Engineer: The target is an Ig-like domain-containing protein from Blautia.

Target sequence: MYRCIVTDINGDVLTSESCLISYPVSFAITAQPESKIEAEDGDTITLKVEASGSGLTYQWQYSVDGGKNWNNMSSAMGKKNSFSTIMNSIFNGRLYCCIVTDASGETLISETCKIGYSVNAENALAS

Starting binder: MSVDFSVDDLRIRLFVDGSGEPYLVIRRGGESEVVPASKVMKGMPESQWRRIMATRKTNPEMFIEIIAQLVFDYLSKLRQ

A model of the two together, with the target as the first chain:
């Protein structure tokens, strides 16, 4: 419980006896996905974003060309703040990001996550 | 046997039976394409495909999303 003091541009002061602070939740991405997830073949991996704001919706996107073009994950899983997939050779090096939209229609785009085989697994395959 | 699902404007039916090579029927709008599964999974070892297929009953949301991405990759290659 807080006592609030409000001063306007003219310096006039208002004081409340108490107020329940209900400050607006700023629209922000509060936790980015990992920049890189290394996994073994057949591992289940999970990508996640956290955000603050009102009426948040999520749309994961993936890129198969190093970030030149992005495609929506159109399934229900791609519209949650997290999703899981299985590491496989076709997805090696795939990029993901998440578009977060608030109730006003403003959007934020997460940092990019690259998934791929671990360095040791890639070295073994190459050698 | 077949697995039938829709993702956005794509309708995908995967046919997996013992009588022939697995294939997909991919529909978008009024257009459709019949594709051998081997073309969609080009570059994927069979062991990886089997592991993915095993999830269709245990984690169908993940399975659908994986297949949708594989189909999208295939369709994107046709446009290049």
């Amino acid at each position: 419980m807080y006592r609030c003091i409000v001063t306007d541009i003219n310096g006039d002061v208002l004081t409340s006896e108490s107020c329940l602070i209900s400050y607006p939740v700023s629209f922000a991405i509060t936790a980015q996905p990992e920049s890189k997830i290394e996994a073994e073949d057949g591992d289940t991996i999970t990508l996640k974003v956290e955000a603050s704001g009102s009426g948040l919706t999520y749309q994961w996107q993936y890129s198969v060309d190093g970030g030149k073009n992005w495609n929506n994950m159109s399934s229900a899983m791609g519209k949650k703040n997290s999703f899981s997939t299985i590491m496989n050779s076709i997805f090696n090096g795939r990029l993901y990001c998440c578009i977060v939209t608030d109730a006003s229609g403003e959007t934020l785009i997460s940092e990019t996550c690259k998934i791929g085989y671990s360095v040791n697994a890639e070295n073994a395959l190459a050698s | 046997m077949s697995v039938d699902f829709s993702v956005d404007d794509l309708r995908i039916r995967l046919f997996v039976d013992g009588s022939g090579e697995p294939y997909l029927v991919i529909r978008r709008g009024g257009e459709s394409e019949v594709v051998p599964a081997s073309k969609v999974m080009k570059g994927m070892p069979e062991s990886q495909w089997r592991r993915i297929m095993a999830t269709r009953k245990t984690n169908p949301e993940m399975f659908i999303e994986i297949i949708a991405q594989l189909v999208f990759d295939y369709l994107s290659k046709l446009r290049q």

Analyst: All structures and binding effects discussed here are inferred by computation, not observed in experiments.

Engineer: Trial 1 combines p.Ile52Leu in the binder's helix 2 with p.Glu65Arg and p.Ala68Glu in helix 3. What happens?

Analyst: The predicted effect is strongly negative, and no reliable complex emerges. In the starting design, Ile52 rests against target Asn88, Ala68 grazes target Tyr62, and Glu65 lies along target Met73 while hydrogen-bonding to Ser75. Arginine reverses the charge at 65 and may disrupt that bond, but any of the three mutations could be responsible.

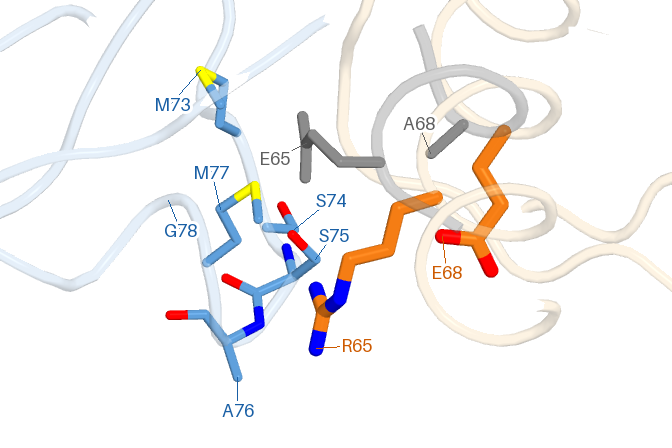
Binder p.Glu65Arg and p.Ala68Glu overlaid on the earlier pose near target Met73, Ser75 and Met77, with old side chains gray, new ones orange and target residues blue. Dashes in these pictures mark polar contacts in a single prediction; only those that persist from model to model count as bonds in the text.

Engineer: Trial 2 makes p.Met62Asp, in helix 3.

Analyst: Predicted affinity decreases sharply, leaving no dependable binding mode. The binder's Met62 nestles against target Met77, Ser84, Thr85 and Ile86. Aspartate is shorter and charged, so it probably gives up that packing and pays to shed water beside a largely nonpolar patch.

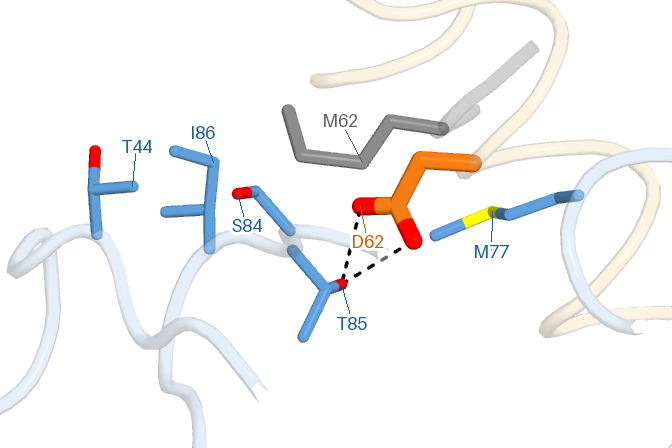
Binder p.Met62Asp beside target Met77, Ser84, Thr85 and Ile86.

Engineer: What about p.Ala68Ser on its own, in trial 3?

Analyst: It is predicted to strengthen binding, and this design becomes the template, the base for further mutations. Alanine only brushes target Tyr62, and serine only brushes target Ser75. A small hydroxyl group is reasonable at a polar rim, but such faint contacts don't explain the gain.

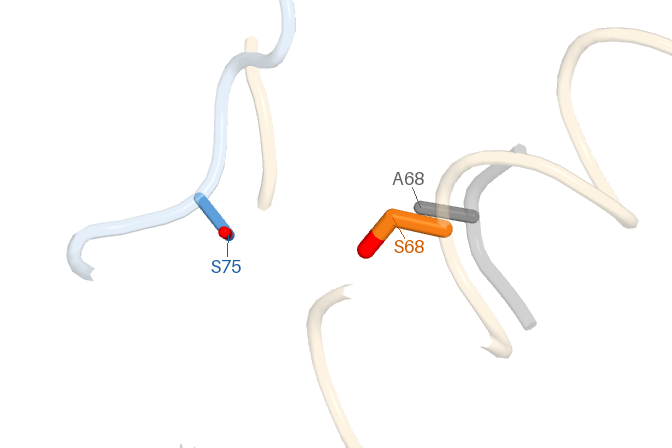
Binder p.Ala68Ser near target Ser75.

Engineer: Trial 4 brings together p.Met62Lys, p.Ile64Phe and p.Asp73Tyr, all in helix 3.

Analyst: The set is predicted to be severely damaging, with no trustworthy placement of the binder. Lysine brings a charge to the patch that Met62 covers, and phenylalanine adds bulk where Ile64 skims target Ser75. Tyrosine cannot reproduce the salt bridge from Asp73 to target Arg94, and Asp73 also hydrogen-bonds to target Tyr62 here. Their separate contributions are unknown.

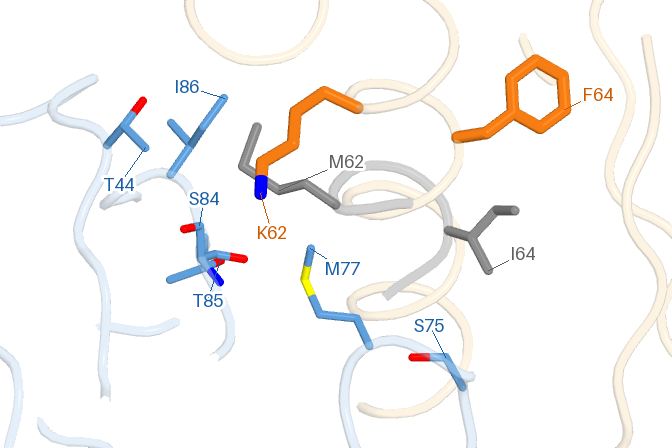
Binder p.Met62Lys and p.Ile64Phe overlaid on the earlier pose near target Ser75, Met77, Thr85 and Ile86.

Engineer: How does p.Leu70Val, in helix 3, fare in trial 5?

Analyst: Predicted affinity decreases. Leucine reaches both Ile90 and Phe91 on the target, whereas the shorter valine reaches only Ile90, so reduced hydrophobic cover may be the cost in this setting. Elsewhere, binder Arg51 gains contact with target Ile86, but binder Val7, Gly43 and Met44 lose contacts. The template keeps leucine.

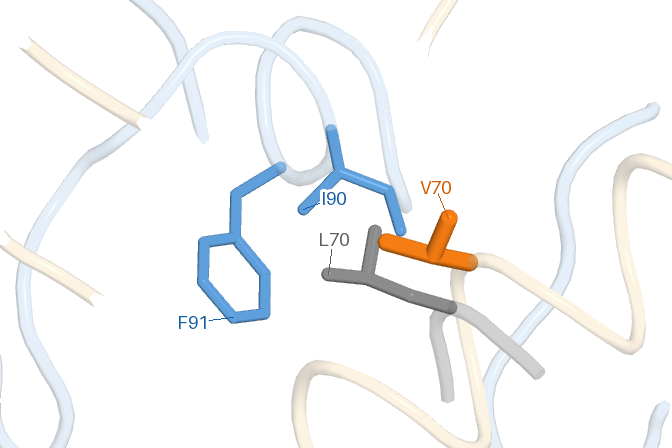
Binder p.Leu70Val beside target Ile90 and Phe91.

Engineer: Trial 6 is p.Arg51Gly, in helix 2.

Analyst: This is predicted to weaken binding greatly, and the complex becomes uncertain. Arg51 forms a salt bridge with target Asp41 and leans on target Gly42. Glycine has no side chain to do either, and its flexibility may also loosen the helix.

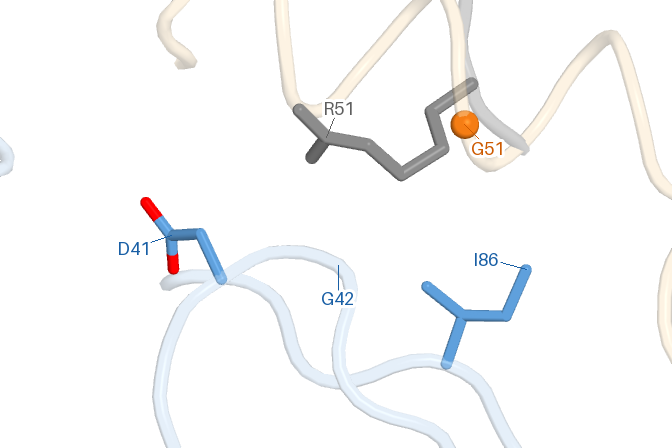
Binder p.Arg51Gly near target Asp41, Gly42 and Ile86.

Engineer: And trial 7, with p.Glu65Met, p.Ile66Tyr and p.Leu70Val in helix 3?

Analyst: Together their predicted effect is very negative, with no convincing bound arrangement. Methionine cannot replace the hydrogen bond from Glu65 to target Ser75. Ile66 fits against target Thr85, Ile86 and Phe91, where tyrosine may be too bulky. Valine at 70 already carries a predicted cost alone, and this trial cannot divide the blame.

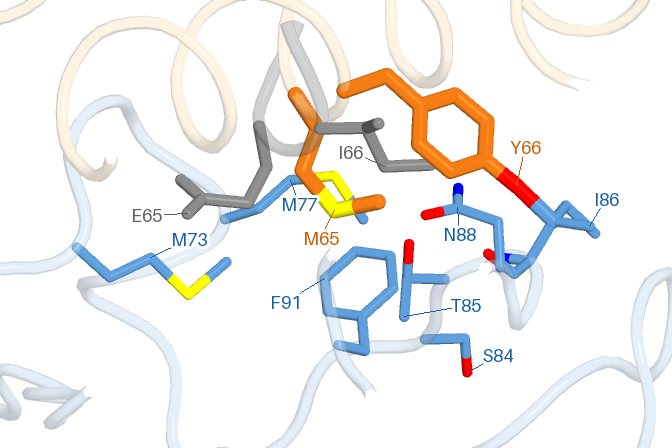
Binder p.Glu65Met and p.Ile66Tyr near target Met73, Met77, Ile86 and Phe91.

Engineer: Trial 8 tries p.Phe72His, also in helix 3.

Analyst: It is predicted to be tolerated, with essentially no change, so the template stays. Either ring makes only glancing contact with target Tyr62. With so little packing at stake in this model, a smaller, more polar ring seems to cost little.

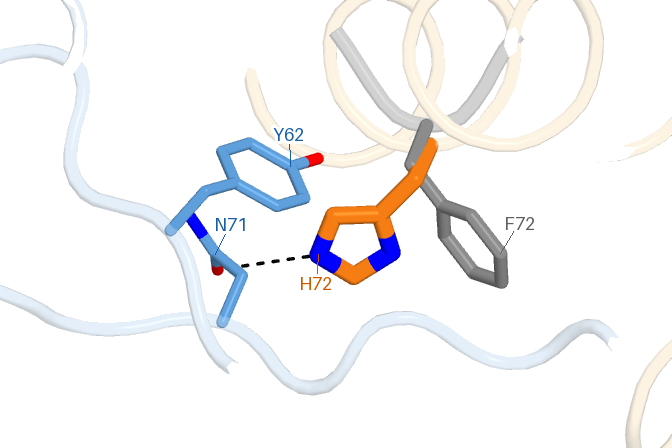
Binder p.Phe72His near target Tyr62 and Asn71.

Engineer: What does p.Arg51Trp do in trial 9?

Analyst: Predicted affinity decreases steeply, and the binder finds no credible position. Tryptophan offers bulk but no positive charge for target Asp41. Since glycine and tryptophan both fare badly despite their opposite sizes, the lost salt bridge is a likely common cause.

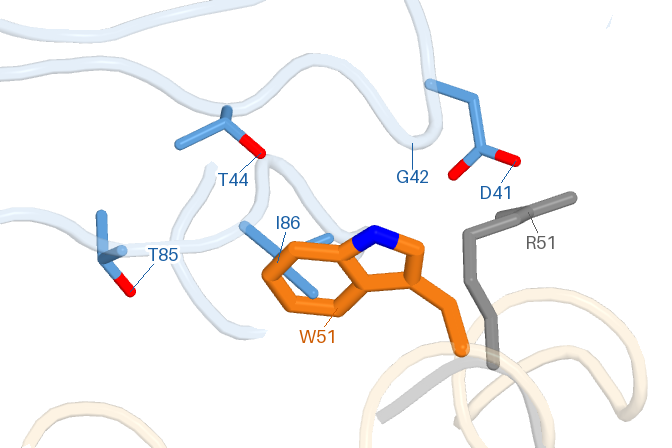
Binder p.Arg51Trp overlaid on the earlier pose near target Asp41, Gly42 and Ile86.

Engineer: Trial 10 combines p.Ser47Arg and p.Gln48Glu in helix 2 with p.Leu70Val.

Analyst: Predicted affinity increases, and all three mutations enter the template. Ser47 has no lasting contact with the target, but arginine forms a salt bridge to its Asp41. Glu48 keeps glutamine's hydrogen bonds to target Ser89 and its packing against Asn88. However, it loses the bonds to target Asp41 and Tyr117 and puts a like charge near Asp41. Val70 again reaches only target Ile90.

Elsewhere, binder Val3 picks up target Ser74 and Ser75 as Val7 leaves them, Glu65 bonds to the Ser74 backbone, and Gly43 loses its bond to target Ser89. The new salt bridge may outweigh the costs, but only the combination can be credited.

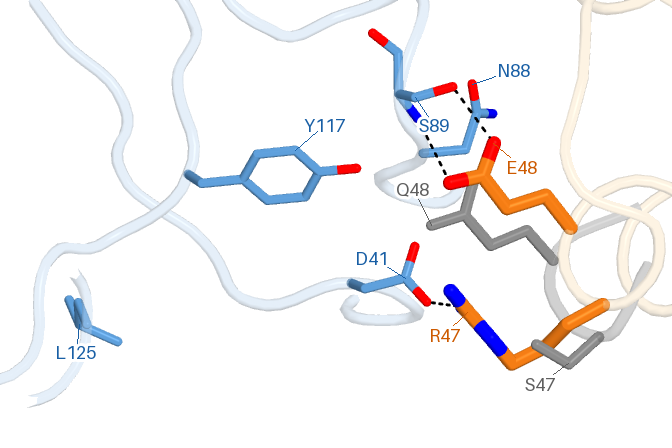
Binder p.Gln48Glu and p.Ser47Arg near target Asp41, Asn88, Ser89 and Tyr117.

Engineer: Trial 11 applies p.Phe72His to this template.

Analyst: Here the predicted effect is negative, so phenylalanine stays. Phe72 now sits against both Tyr62 and Asn71 of the target, and histidine retains only Asn71. The mutation may cost more than in trial 8 because there is more ring packing to lose.

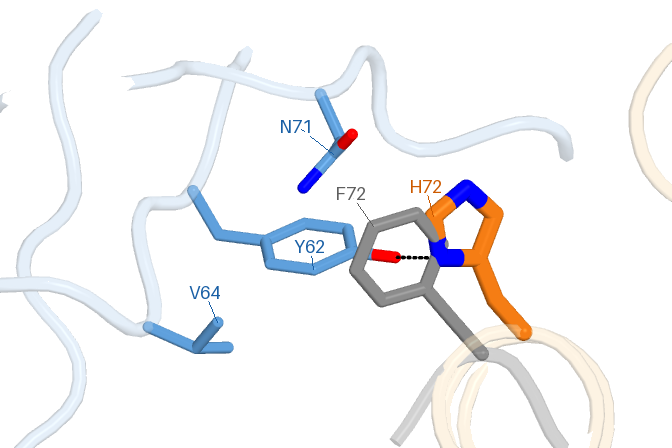
Binder p.Phe72His beside target Tyr62, Val64 and Asn71.

Engineer: Trial 12 makes p.Met44Tyr, in the loop before helix 2.

Analyst: That is predicted to be advantageous, and Tyr44 joins the template. Methionine lightly touches target Asn88 and Ile90, and tyrosine adds only a light touch on Ser89. Meanwhile binder Arg51 trades its contact with target Gly42 for a hydrogen bond to Asn88, and binder Ile52 settles against Asn88 too. The benefit may be indirect, through better seating of helix 2.

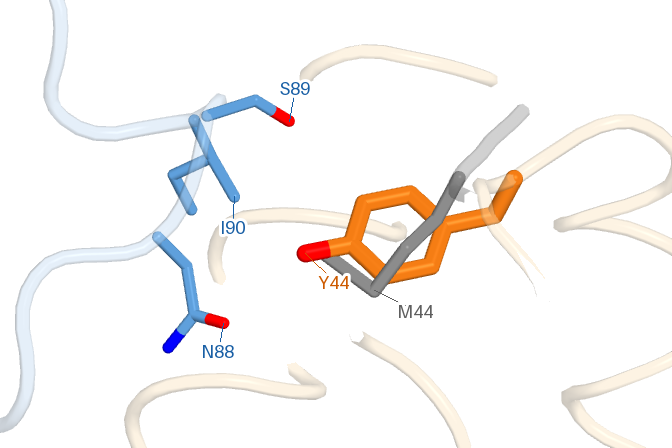
Binder p.Met44Tyr near target Asn88, Ser89 and Ile90.

Engineer: Does p.Asp8Arg, in the loop after strand 1, matter in trial 13?

Analyst: The predicted effect is neutral, and the template is unchanged. Neither residue engages the target consistently, which probably explains why even a charge reversal makes little difference.

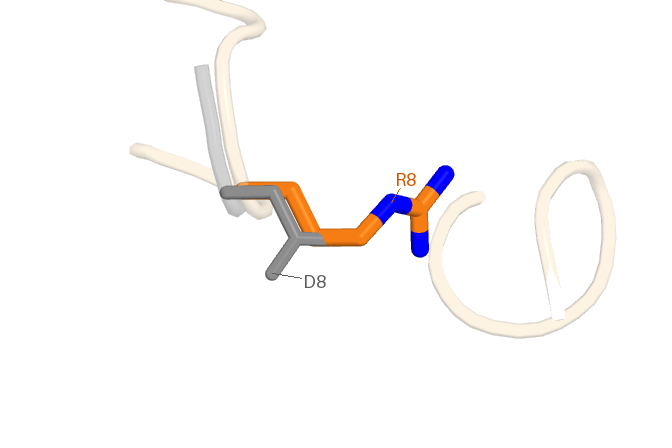
Binder p.Asp8Arg, with no target residue close enough to draw.

Engineer: Trial 14 is p.Asp73Ser, in helix 3.

Analyst: It is predicted to weaken binding substantially. Serine still hydrogen-bonds to target Arg94 and adds contact with Ile90, but aspartate's salt bridge is gone. Binder Phe5 also loses touch with target Ser74. A neutral hydrogen bond appears to be a poor substitute for charge pairing here.

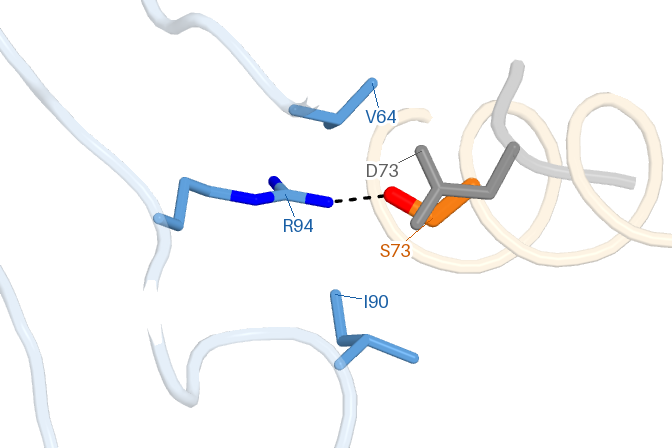
Binder p.Asp73Ser near target Val64, Ile90 and Arg94.

Engineer: What follows from p.Trp49Gln, in helix 2, in trial 15?

Analyst: Predicted affinity decreases, although neither side chain holds on to the target. Binder Val3 loses target Ser74 and Ser75, and target Met77 contacts binder Glu61 in place of Met62. Tryptophan may support the binder's own fold and so position other residues, though that is only an inference. Trp49 stays.

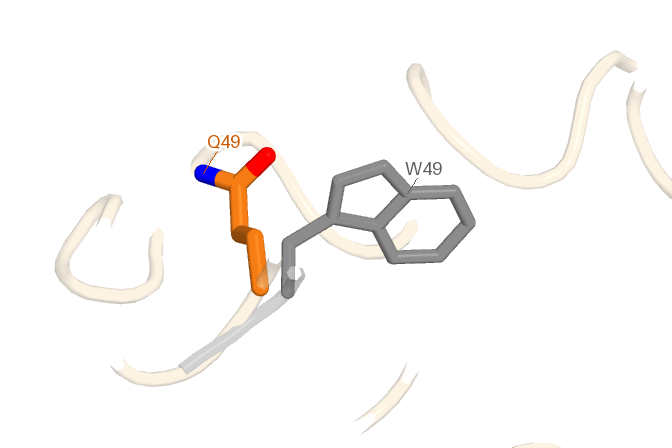
Binder p.Trp49Gln, with no target residue within drawing range.

Engineer: Trial 16 puts p.Phe72His into the template carrying Tyr44.

Analyst: The mutation is predicted to be tolerated, without a gain, so it is not adopted. Phenylalanine lies against target Tyr62, Val64 and Asn71, while histidine merely skims Tyr62 and Asn71. Binder Phe5 also loses target Ser74. Packing is lost without a clear penalty, so packing alone cannot account for trial 11.

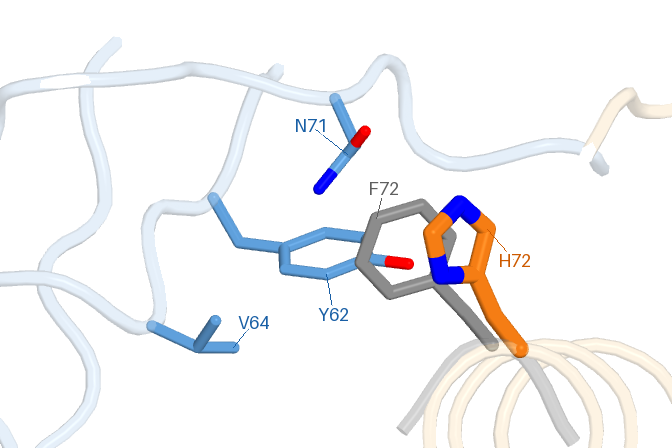
Binder p.Phe72His near target Tyr62, Val64 and Asn71.

Engineer: And p.Thr58Lys, in helix 2, for trial 17?

Analyst: Predicted affinity is about the same, and threonine remains. Neither side chain forms a persistent contact with the target, so the added charge presumably finds no partner there.

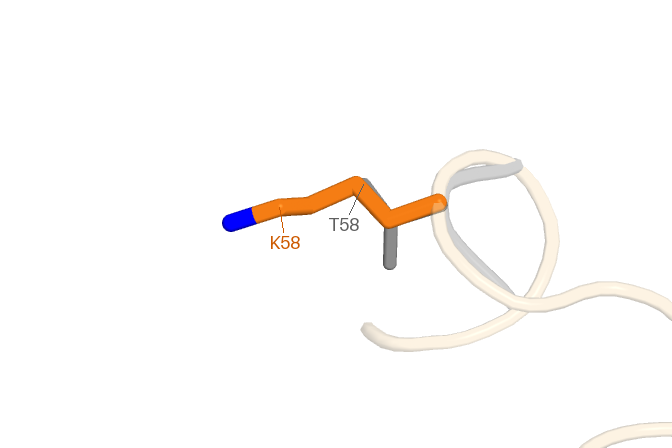
Binder p.Thr58Lys, with no target residue near enough to show.

Engineer: Trial 18 makes p.Glu65Leu by itself.

Analyst: This is predicted to be highly damaging, and no well-defined complex remains. Glu65 lies along target Met73, Ser75 and Met77, hydrogen-bonding to Ser75 and to the backbone of Ser74 and Ser75. Leucine's side chain can pack but cannot accept hydrogen bonds. The carboxylate therefore looks important, consistent with the combinations that place arginine or methionine here.

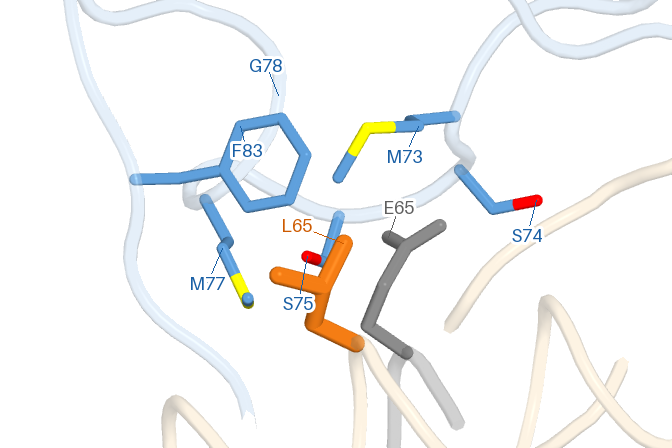
Binder p.Glu65Leu overlaid on the earlier pose near target Met73, Ser74, Ser75 and Met77.

Engineer: Trial 19 combines p.Val25Leu in strand 3, p.Gly43Ile in a loop and p.Glu61Asp in helix 3.

Analyst: The predicted effect is negative, and the template stands. Positions 25 and 43 have no regular contact with the target before or after. Glu61 forms a salt bridge with target Lys80, while the shorter aspartate just grazes target Ser75, Ala76 and Met77. Binder Arg51 and Ile52 also lose their hold on target Asn88. Insufficient reach at 61 is plausible, but that mutation is not isolated.

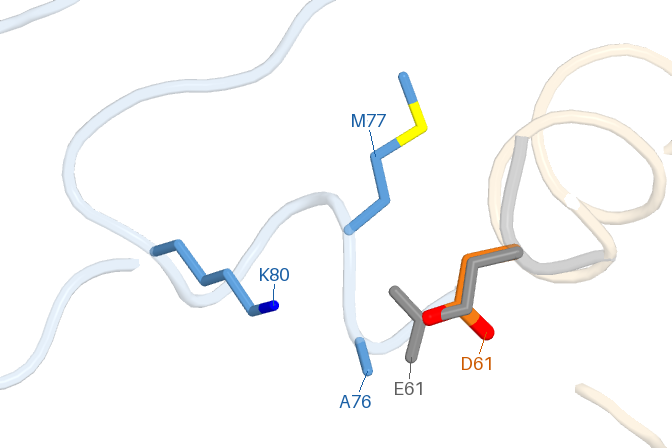
Binder p.Glu61Asp near target Ala76, Met77 and Lys80.

Engineer: Which design is best overall?

Analyst: The template from trial 12, carrying p.Met44Tyr, p.Ser47Arg, p.Gln48Glu, p.Ala68Ser and p.Leu70Val. Its predicted affinity increases greatly over the start, and its interface is modelled with confidence.

Final binder: MSVDFSVDDLRIRLFVDGSGEPYLVIRRGGESEVVPASKVMKGYPEREWRRIMATRKTNPEMFIEIISQVVFDYLSKLRQ

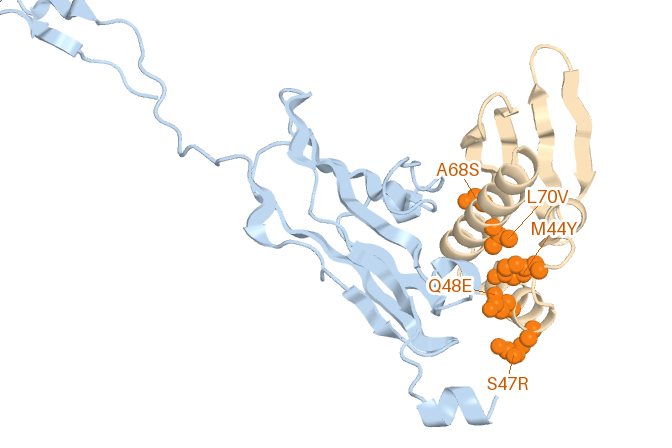
The whole final complex, with the target pale blue, the binder pale orange and side chains that differ from the start shown as orange spheres.

Engineer: So what does this target want from a binder?

Analyst: The predictions favor hydrophobic packing supported by well-placed charges, mostly from helices 2 and 3. The clearest single-mutation evidence supports arginine at binder position 51 for target Asp41, aspartate at 73 for target Arg94, glutamate at 65 for the target's Ser74 and Ser75 loop, and methionine at 62 against target Met77, Thr85 and Ile86.

The modelled interface also pairs binder Arg47 with target Asp41, Glu48 with target Ser89, Glu61 with target Lys80, and Gln69 with target Arg94 and Tyr96, though none is tested alone. Binder Val3 and Phe5 rest on target Ser74. Tyr44, Trp49 and Ser68 are favored despite little or no direct contact. Position 70 presents an aliphatic side chain to target Ile90, with valine coming out ahead only alongside Arg47 and Glu48. Phenylalanine is the safer ring at 72, while 8 and 58 accept the substitutions tried.

The predictions argue against putting a charge at 62, replacing the carboxylate at 65 with a hydrophobic group, or removing the charges at 51 and 73.